The target is a DUF3828 domain-containing protein from Sphingomonas.

Target sequence: MRWRAASLLVAAGWLWAGVAPAAQQSAEDYVLSIYEVLPDSDWTKLHYAPKLDVLIRRDQACAKATRAICRLDFDPLCGCQDFAGDYRLESIRSLSATRVEVVIDNGGRQVITIDLEPLGARWAIADIHHKDVPSLVALLSRDVSKE

Starting binder sequence: MDRDLLERFFRFQIEKNGPRARLFIDDHDFTFRADGNRYIVANDNGEREVPADSVDLTVERIVDAIEELL

Structure prediction before any mutation:
């Protein structure tokens, strides 16, 4: 996907005055920005779509209240507990305009699919999928007895 | 993957991630690695060597090599 820093469309009879092109990232570009800094980032602070955000916050509240794991005990962006000293982003590709696949190596190869949706002028993460967790939304939607 | 994104990806590989990657582009499995003072880009059509230079020039040449191997 081509990165577009600024696109101003001005034509006689066609004027988008006040429409400054935001630096619109493609879904791939957005996901690349996440994975470039993944070992040093706090995944809980990423921009999540409303449904997933509510589910993450519910699980965090449950874990805080019970002082125990409720549903999620790993970083969903990597499917891992900790980063190995040799984290690598091996590849990234768009599967659709809103679905991006990444392959990372962090003590083993992991294929992760990110679903995105627009939220305002930015992308938001709507779901995350990998081999052991077919849907993060589904995992976080489970009822647990301690709630 | 468009050219601007490929350039950003390879800049990241060279500057931070370590110069080793695999990409799947148009049904070709590309590999990328450093070899001494050169970078190697390869797929089932062939291989290209890119001498290390400034990051900007090196990235441009790596992406050119990918496009030539497609």
């Amino acid at each position: 996907m081509r990165w577009r820093a600024a696109s101003l469309l001005v034509a006689a009879g066609w004027l988008w005055a006040g429409v400054a092109p935001a630096a619109q990232q493609s879904a791939e570009d957005y996901v690349l920005s996440i994975y470039e800094v993944l070992p040093d980032s706090d995944w809980t602070k990423l921009h999540y779509a409303p449904k997933l955000d509510v589910l993450i916050r519910r699980d965090q509240a449950c874990a805080k209240a019970t002082r125990a794991i409720c549903r999620l005990d790993f970083d969903p962006l990597c499917g891992c507990q900790d980063f190995a000293g040799d984290y690598r982003l091996e590849s990234i590709r768009s599967l659709s305009a809103t679905r991006v696949e990444v392959v990372i190596d962090n003590g083993g190869r992991q294929v992760i699919t990110i679903d995105l949706e627009p939220l305002g002028a930015r992308w938001a993460i709507a779901d995350i999928h990998h081999k052991d967790v077919p849907s993060l939304v589904a995992l976080l939607s489970r009822d647990v007895s301690k709630e | 993957m468009d050219r601007d994104l490929l350039e950003r990806f390879f800049r990241f590989q060279i500057e931070k991630n370590g110069p080793r990657a695999r990409l799947f582009i148009d049904d070709h499995d590309f590999t990328f690695r450093a070899d001494g003072n050169r970078y190697i880009v390869a797929n089932d059509n062939g291989e290209r060597e890119v001498p290390a230079d400034s990051v900007d020039l090196t990235v441009e040449r790596i992406v050119d090599a990918i496009e030539e191997l497609l």

All structures and outcomes here come from computational prediction, and none has been tested by experiment.

## Variant 1: Asp2Tyr

Binder Asp2 sits in the loop before the first helix and has no lasting contact with the target. With tyrosine there, the design ranks worse than the starting sequence, which remains the baseline. The variant has no reliable modelled pose, and the contacts do not explain why.

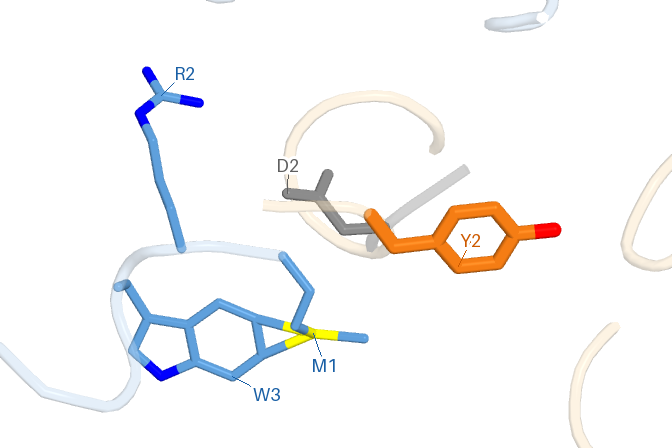
Asp2Tyr near target Met1, Arg2 and Trp3, with the old side chain in gray, the new one in orange and target residues in blue. The close-ups each come from a single predicted structure, whose polar contacts are dashed; the text goes by what most predictions agree on, which may be fewer bonds.

## Variant 2: Leu5Phe

Leu5, in the binder's first helix, rests against target Glu28 and Asp29. Phenylalanine is predicted to strengthen binding, and this variant becomes the baseline.

The ring keeps those contacts and also reaches target Leu32 and Ile92, so it probably covers a hydrophobic patch between the target's helix and strand more fully. Elsewhere, binder Arg20 and Arg22 gain backbone hydrogen bonds to target Arg88 and Ser91, respectively, while binder Met1 leaves target Ile92.

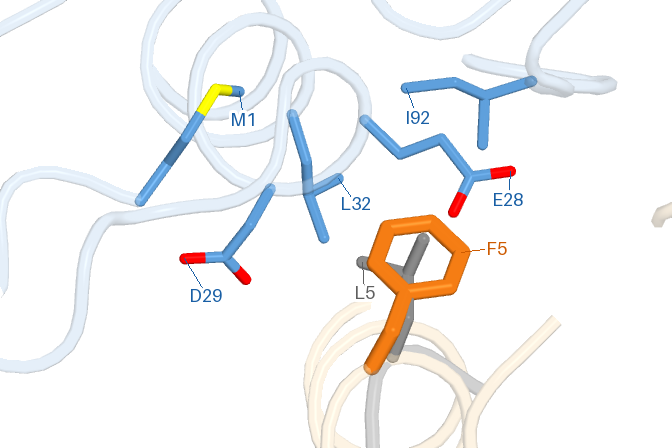
Leu5Phe with target Glu28, Asp29, Leu32 and Ile92.

## Variant 3: Phe9Ser

One helical turn along, binder Phe9 lies against target Leu32, Leu89 and Ile92. The serine variant scores far below the baseline and is dropped. It cannot be placed on the target with confidence, probably because a small polar side chain leaves these greasy residues uncovered.

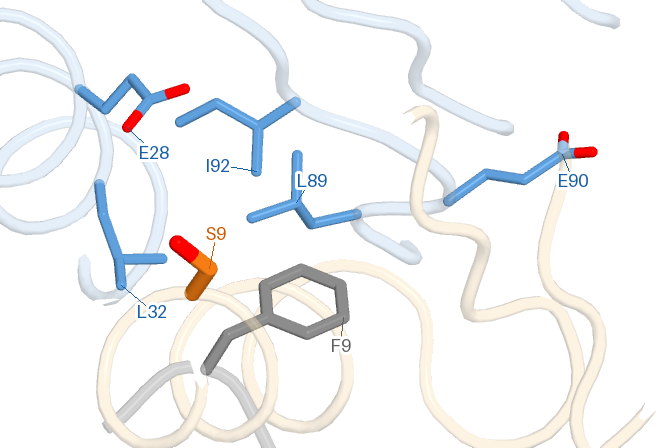
Phe9Ser with target Leu32, Leu89 and Ile92.

## Variant 4: Phe12Arg

Phe12, on the same face of the binder helix, contacts target Glu36 and Leu89. Arginine is predicted to destabilize the complex severely, so Phe12 stays. No dependable pose emerges. Although arginine could in principle pair with target Glu36, its charged tip is likely a poor substitute for a nonpolar surface beside Leu89.

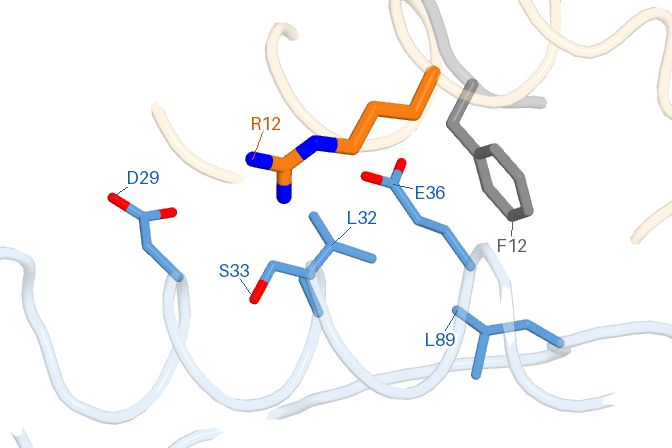
Phe12Arg with target Leu32, Glu36 and Leu89.

## Variant 5: Asn17Arg

Asn17, in the loop after the binder's first helix, lies against target Arg88 and Leu89 and hydrogen-bonds to both through backbone atoms. Predicted affinity increases with arginine, and the mutation is carried forward.

Arg17 itself only grazes target Arg88. Around it, binder Phe12 gains contact with target Tyr87, binder Pro19 replaces Arg20 against target Arg88, and binder Asp4 comes near the like-charged target Asp29. The benefit may come from this resettling, which also moves the positive charge of binder Arg20 away from target Arg88.

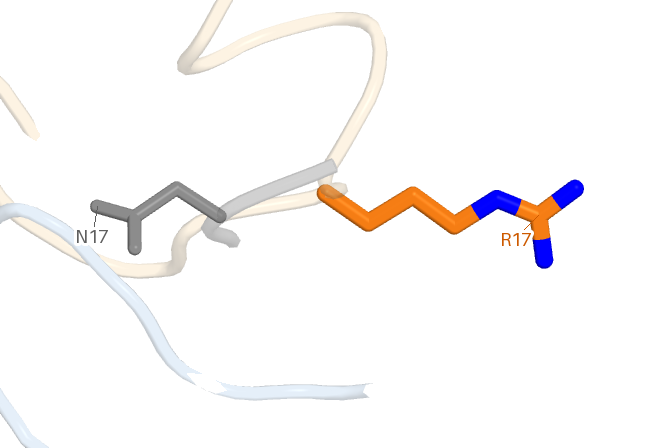
Asn17Arg, with no target residue close enough to be drawn.

## Variant 6: Arg22Asn

Arg22, in the binder's first strand, pairs backbone to backbone with target Glu90 and has a backbone hydrogen bond to target Ser91. The asparagine variant ranks far worse and is set aside. Both bonds persist, so the contacts do not account for the drop. Asparagine's low preference for strands is one possible contributor.

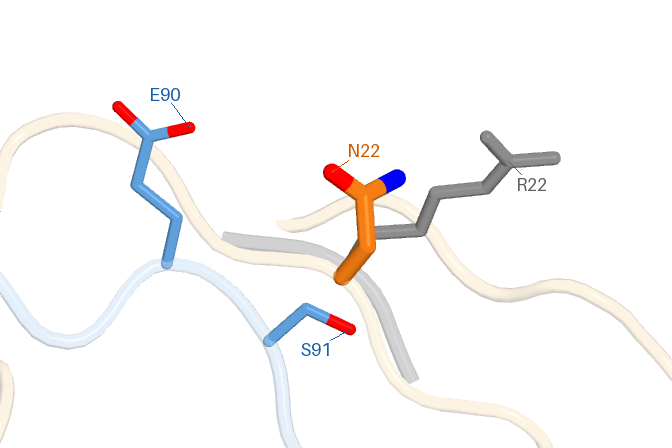
Arg22Asn with target Glu90 and Ser91.

## Variant 7: Arg20Tyr

In the baseline, Arg20 of the same binder strand forms a salt bridge with target Glu90. Tyrosine is predicted to weaken binding, and Arg20 is retained. The ring still touches Glu90, but the charge pairing is gone, as is the contact of binder Ala21 with that glutamate. A neutral ring seems to suit this acidic neighbor less well.

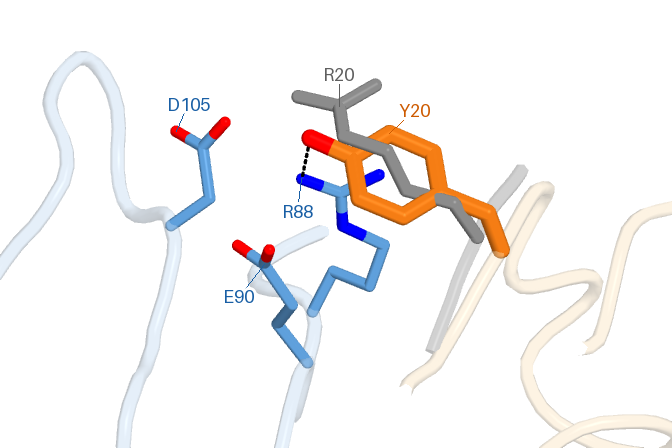
Arg20Tyr with target Arg88, Glu90 and Asp105.

## Variant 8: Arg17Gln

Binder Arg17 makes only glancing contact with target Arg88. Changing it to glutamine puts the score far below the baseline, which keeps its arginine.

Gln17 nevertheless hydrogen-bonds to the backbone of target Tyr87 and Leu89 and lies against Arg88. Meanwhile, binder Phe12 loses target Tyr87 and binder Pro19 loses target Arg88, undoing contacts that arrived with Arg17. Both amides tried here engage the target more closely than arginine yet rank worse, suggesting that the surrounding arrangement matters more than this residue's own bonds.

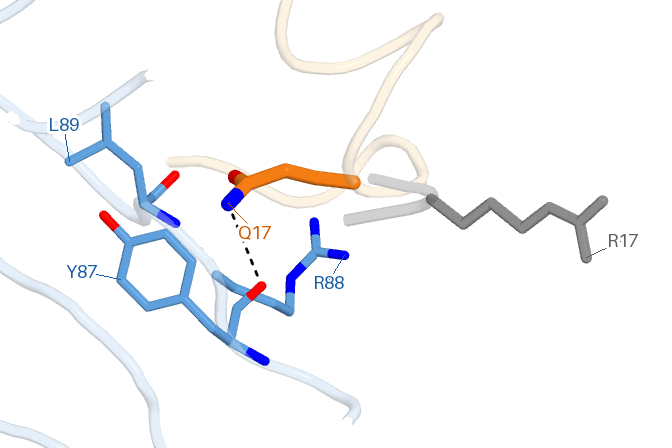
Arg17Gln with target Tyr87, Arg88 and Leu89.

## Variant 9: Gly18Ser

Gly18, in the same binder loop, just brushes target Arg88. Serine is predicted to stabilize the complex and joins the baseline. Its contact with Arg88 is equally faint, so the interface offers no explanation. Replacing a flexible glycine may help the loop hold its shape.

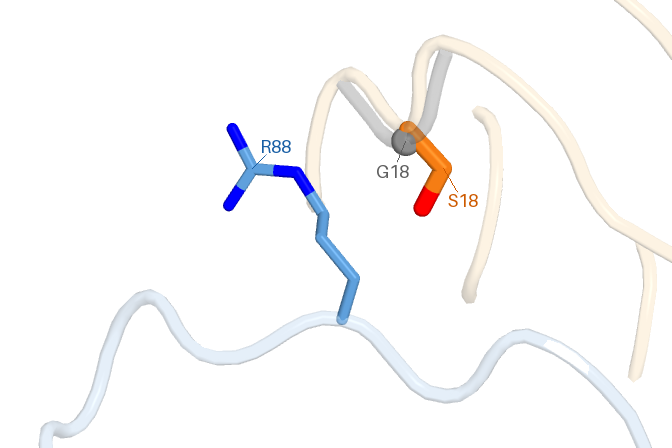
Gly18Ser with target Arg88.

## Variant 10: Phe12Ser

Binder Phe12 now nestles among target Tyr35, Glu36, Tyr87 and Leu89. With serine, predicted affinity decreases sharply, and the mutation is discarded. The pose becomes uncertain, as it does with arginine. Together these results suggest that the position needs a sizeable nonpolar side chain.

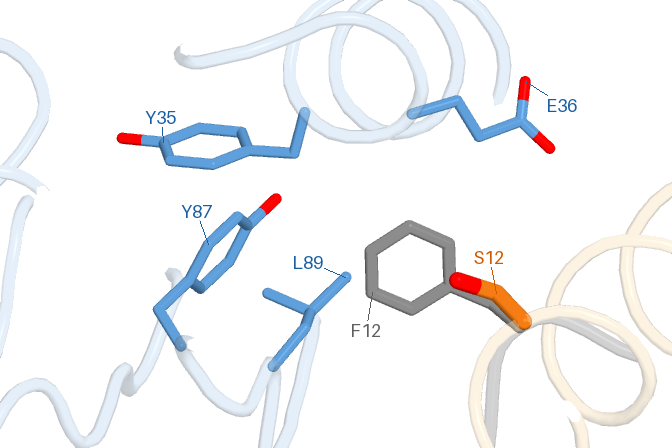
Phe12Ser with target Tyr35, Glu36, Tyr87 and Leu89.

## Variant 11: Phe12Met/Arg22Glu

Binder Phe12 contacts target Tyr35, Glu36, Tyr87 and Leu89, while binder Arg22 pairs with the backbone of target Glu90. The double mutant ranks better, and both changes enter the baseline.

Met12 keeps target Glu36 and Leu89 but gives up the tyrosines, so an aromatic ring appears dispensable here. Glu22 preserves the strand pairing despite its reversed charge and restores the backbone hydrogen bond to target Ser91. Neither mutation is tested alone, so the gain cannot be assigned to either.

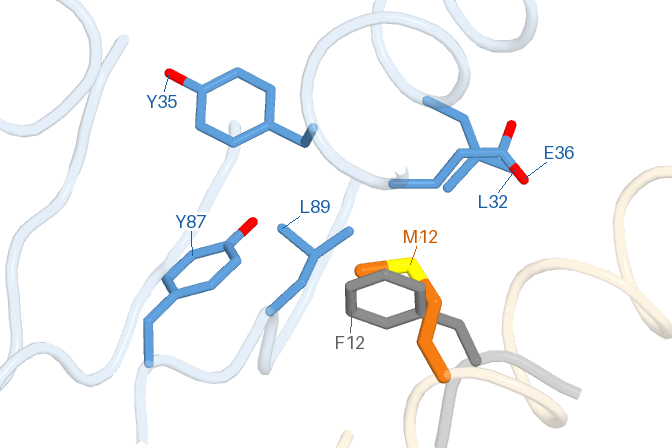
Phe12Met with target Leu32, Tyr35, Glu36, Tyr87 and Leu89.

## Variant 12: Phe9Asn/Phe24Tyr

Binder Phe9 sits against target Leu32, Leu89, Ser91 and Ile92, and Phe24, in the binder's first strand, against target Arg93. The pair of mutations is predicted to weaken binding greatly, and neither is kept. There is no trustworthy pose. Given the result with serine, a polar residue at position 9 is the likelier cause, though a contribution from Tyr24 cannot be excluded.

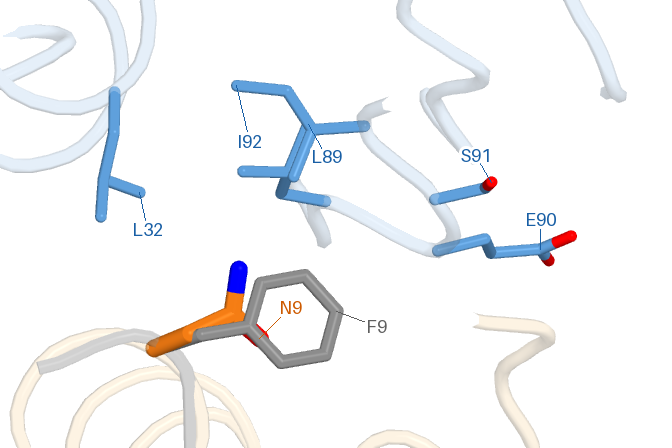
Phe9Asn with target Leu32, Leu89, Ser91 and Ile92.

## Variant 13: Arg8Asn

From the binder's first helix, Arg8 forms salt bridges with target Asp29 and Glu36 and leans on target Leu32. Asparagine scores far below the baseline, so Arg8 stays. The variant finds no well-defined pose. A short, neutral amide presumably can neither span these acidic residues nor offset their charge.

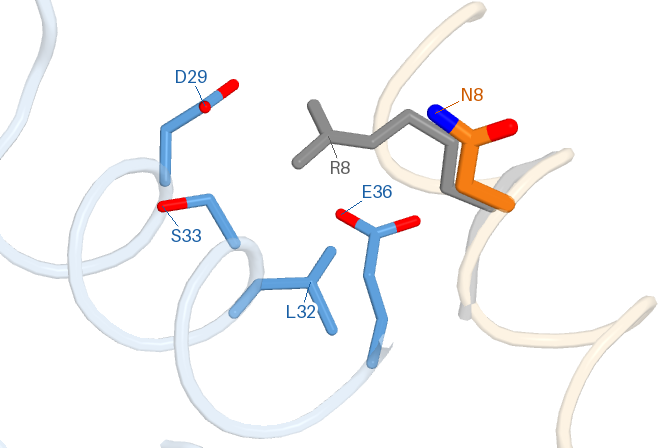
Arg8Asn with target Asp29, Leu32 and Glu36.

## Variant 14: Gln13Asn

Gln13, in the binder's first helix, hydrogen-bonds to the backbone of target Leu89. Shortening it to asparagine leaves predicted affinity about the same, and the baseline keeps glutamine. Asn13 makes the same bond, so either amide appears able to reach.

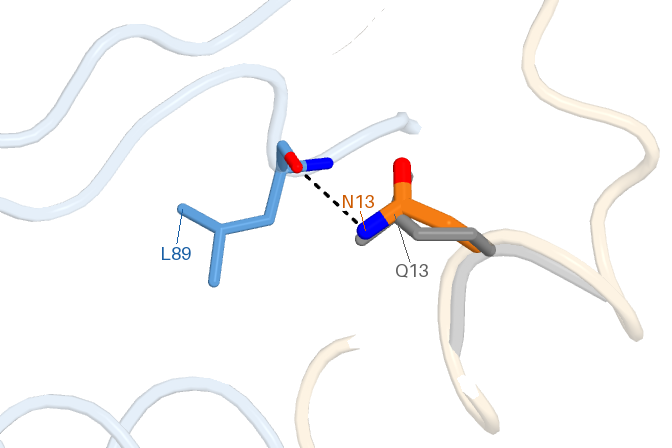
Gln13Asn with target Leu89.

## Variant 15: Ile14Val

Ile14 belongs to the same binder helix but has no persistent target contact. The valine variant ranks about level with the baseline and is not adopted. Val14 also stays off the target, consistent with a conservative change outside the interface.

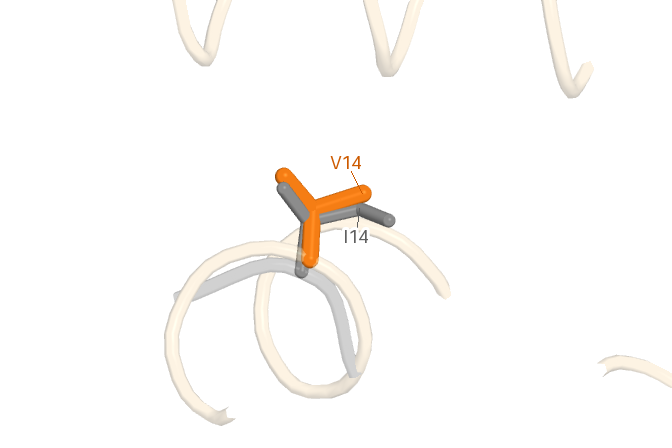
Ile14Val, with no target residue within drawing range.

## Variant 16: Glu22Phe

Binder Glu22 makes backbone hydrogen bonds with target Glu90 and Ser91. Phenylalanine is predicted to destabilize the complex markedly, and Glu22 remains. The placement of this variant is unreliable. Phenylalanine generally suits strands, so strand preference alone cannot explain this position, and the bulky ring may instead disturb the local fit.

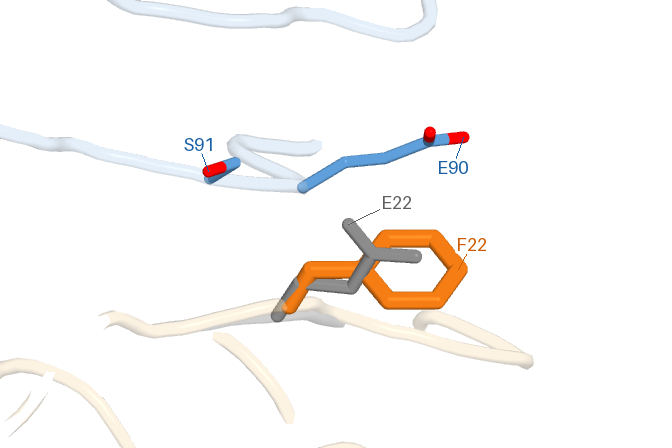
Glu22Phe with target Glu90 and Ser91.

## Variant 17: Ser54Asp

Ser54 lies in a binder loop with no regular target contact. Aspartate scores about the same, so the baseline is unchanged. Asp54 does not engage the target either. Binder Arg17 gains a backbone hydrogen bond to target Arg88 and binder Met12 loses target Glu36, with no evident net effect.

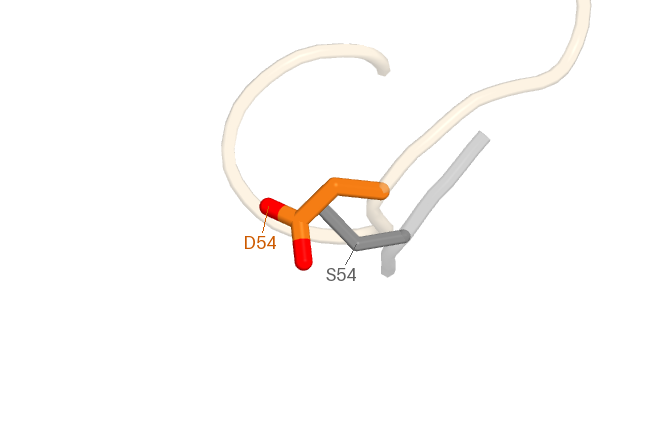
Ser54Asp, with no target residue near enough to appear.

## Variant 18: Glu22Leu/Phe24Glu

In the binder's first strand, Glu22 bonds through its backbone to target Glu90 and Ser91, and Phe24 rests on target Arg93. Together the mutations make little difference to predicted binding and are not carried forward. Leu22 keeps the pairing with Glu90 but loses Ser91, and Glu24 forms no stable contact, even with the oppositely charged Arg93. Both changes may be tolerated, or their effects may cancel.

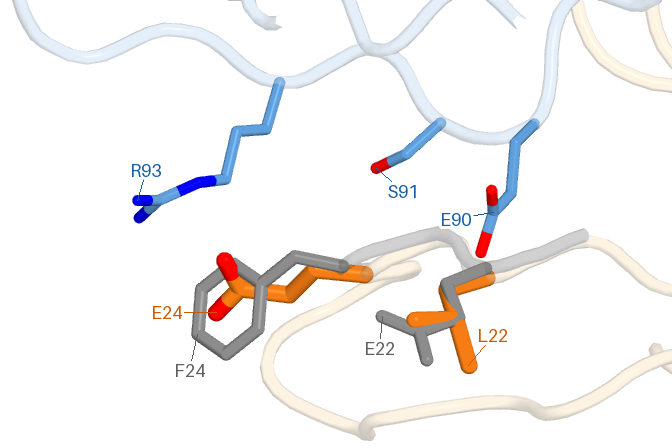
Glu22Leu/Phe24Glu with target Glu90, Ser91 and Arg93.

## The resulting design

The best design overall is variant 11, carrying Leu5Phe/Phe12Met/Asn17Arg/Gly18Ser/Arg22Glu. It ranks far better than the start, and its interface is predicted with confidence.

Final binder sequence: MDRDFLERFFRMQIEKRSPRAELFIDDHDFTFRADGNRYIVANDNGEREVPADSVDLTVERIVDAIEELL

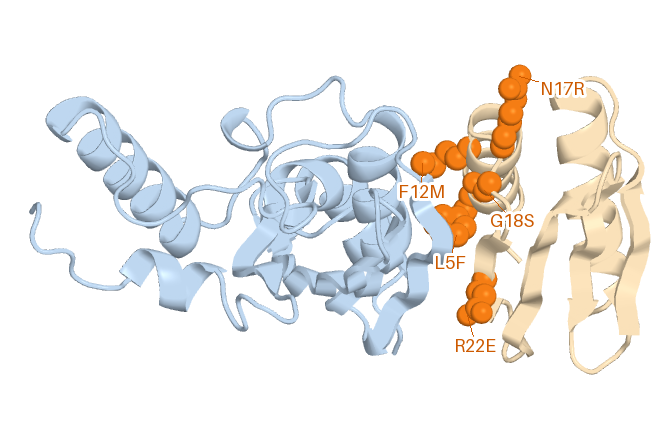
The whole final complex, with the target in pale blue, the binder in pale orange and side chains that differ from the start as orange spheres.

## What the predictions favor

The predictions favor a binder helix that covers target Leu32, Leu89 and Ile92 with large nonpolar side chains: phenylalanine at positions 5 and 9, and methionine or phenylalanine at 12. Beside them, binder Arg8 pairs with target Asp29 and Glu36, and either glutamine or asparagine at 13 reaches the backbone of target Leu89. In the following binder loop, Arg17 and Ser18 are preferred despite little direct contact.

The binder's first strand pairs with the target backbone at Glu90 through position 22, where arginine, glutamate and leucine all appear in well-ranked designs. Arginine is favored over tyrosine at binder position 20. Binder Phe24 and Asp29 meet target Arg93, although the ring may be replaceable.

The changes to avoid are small or polar residues at binder positions 9 and 12, a short neutral residue at 8, glutamine at 17, asparagine or phenylalanine at 22, and tyrosine at 2. Extra hydrogen bonds alone are not a reliable sign of stronger predicted binding to this target.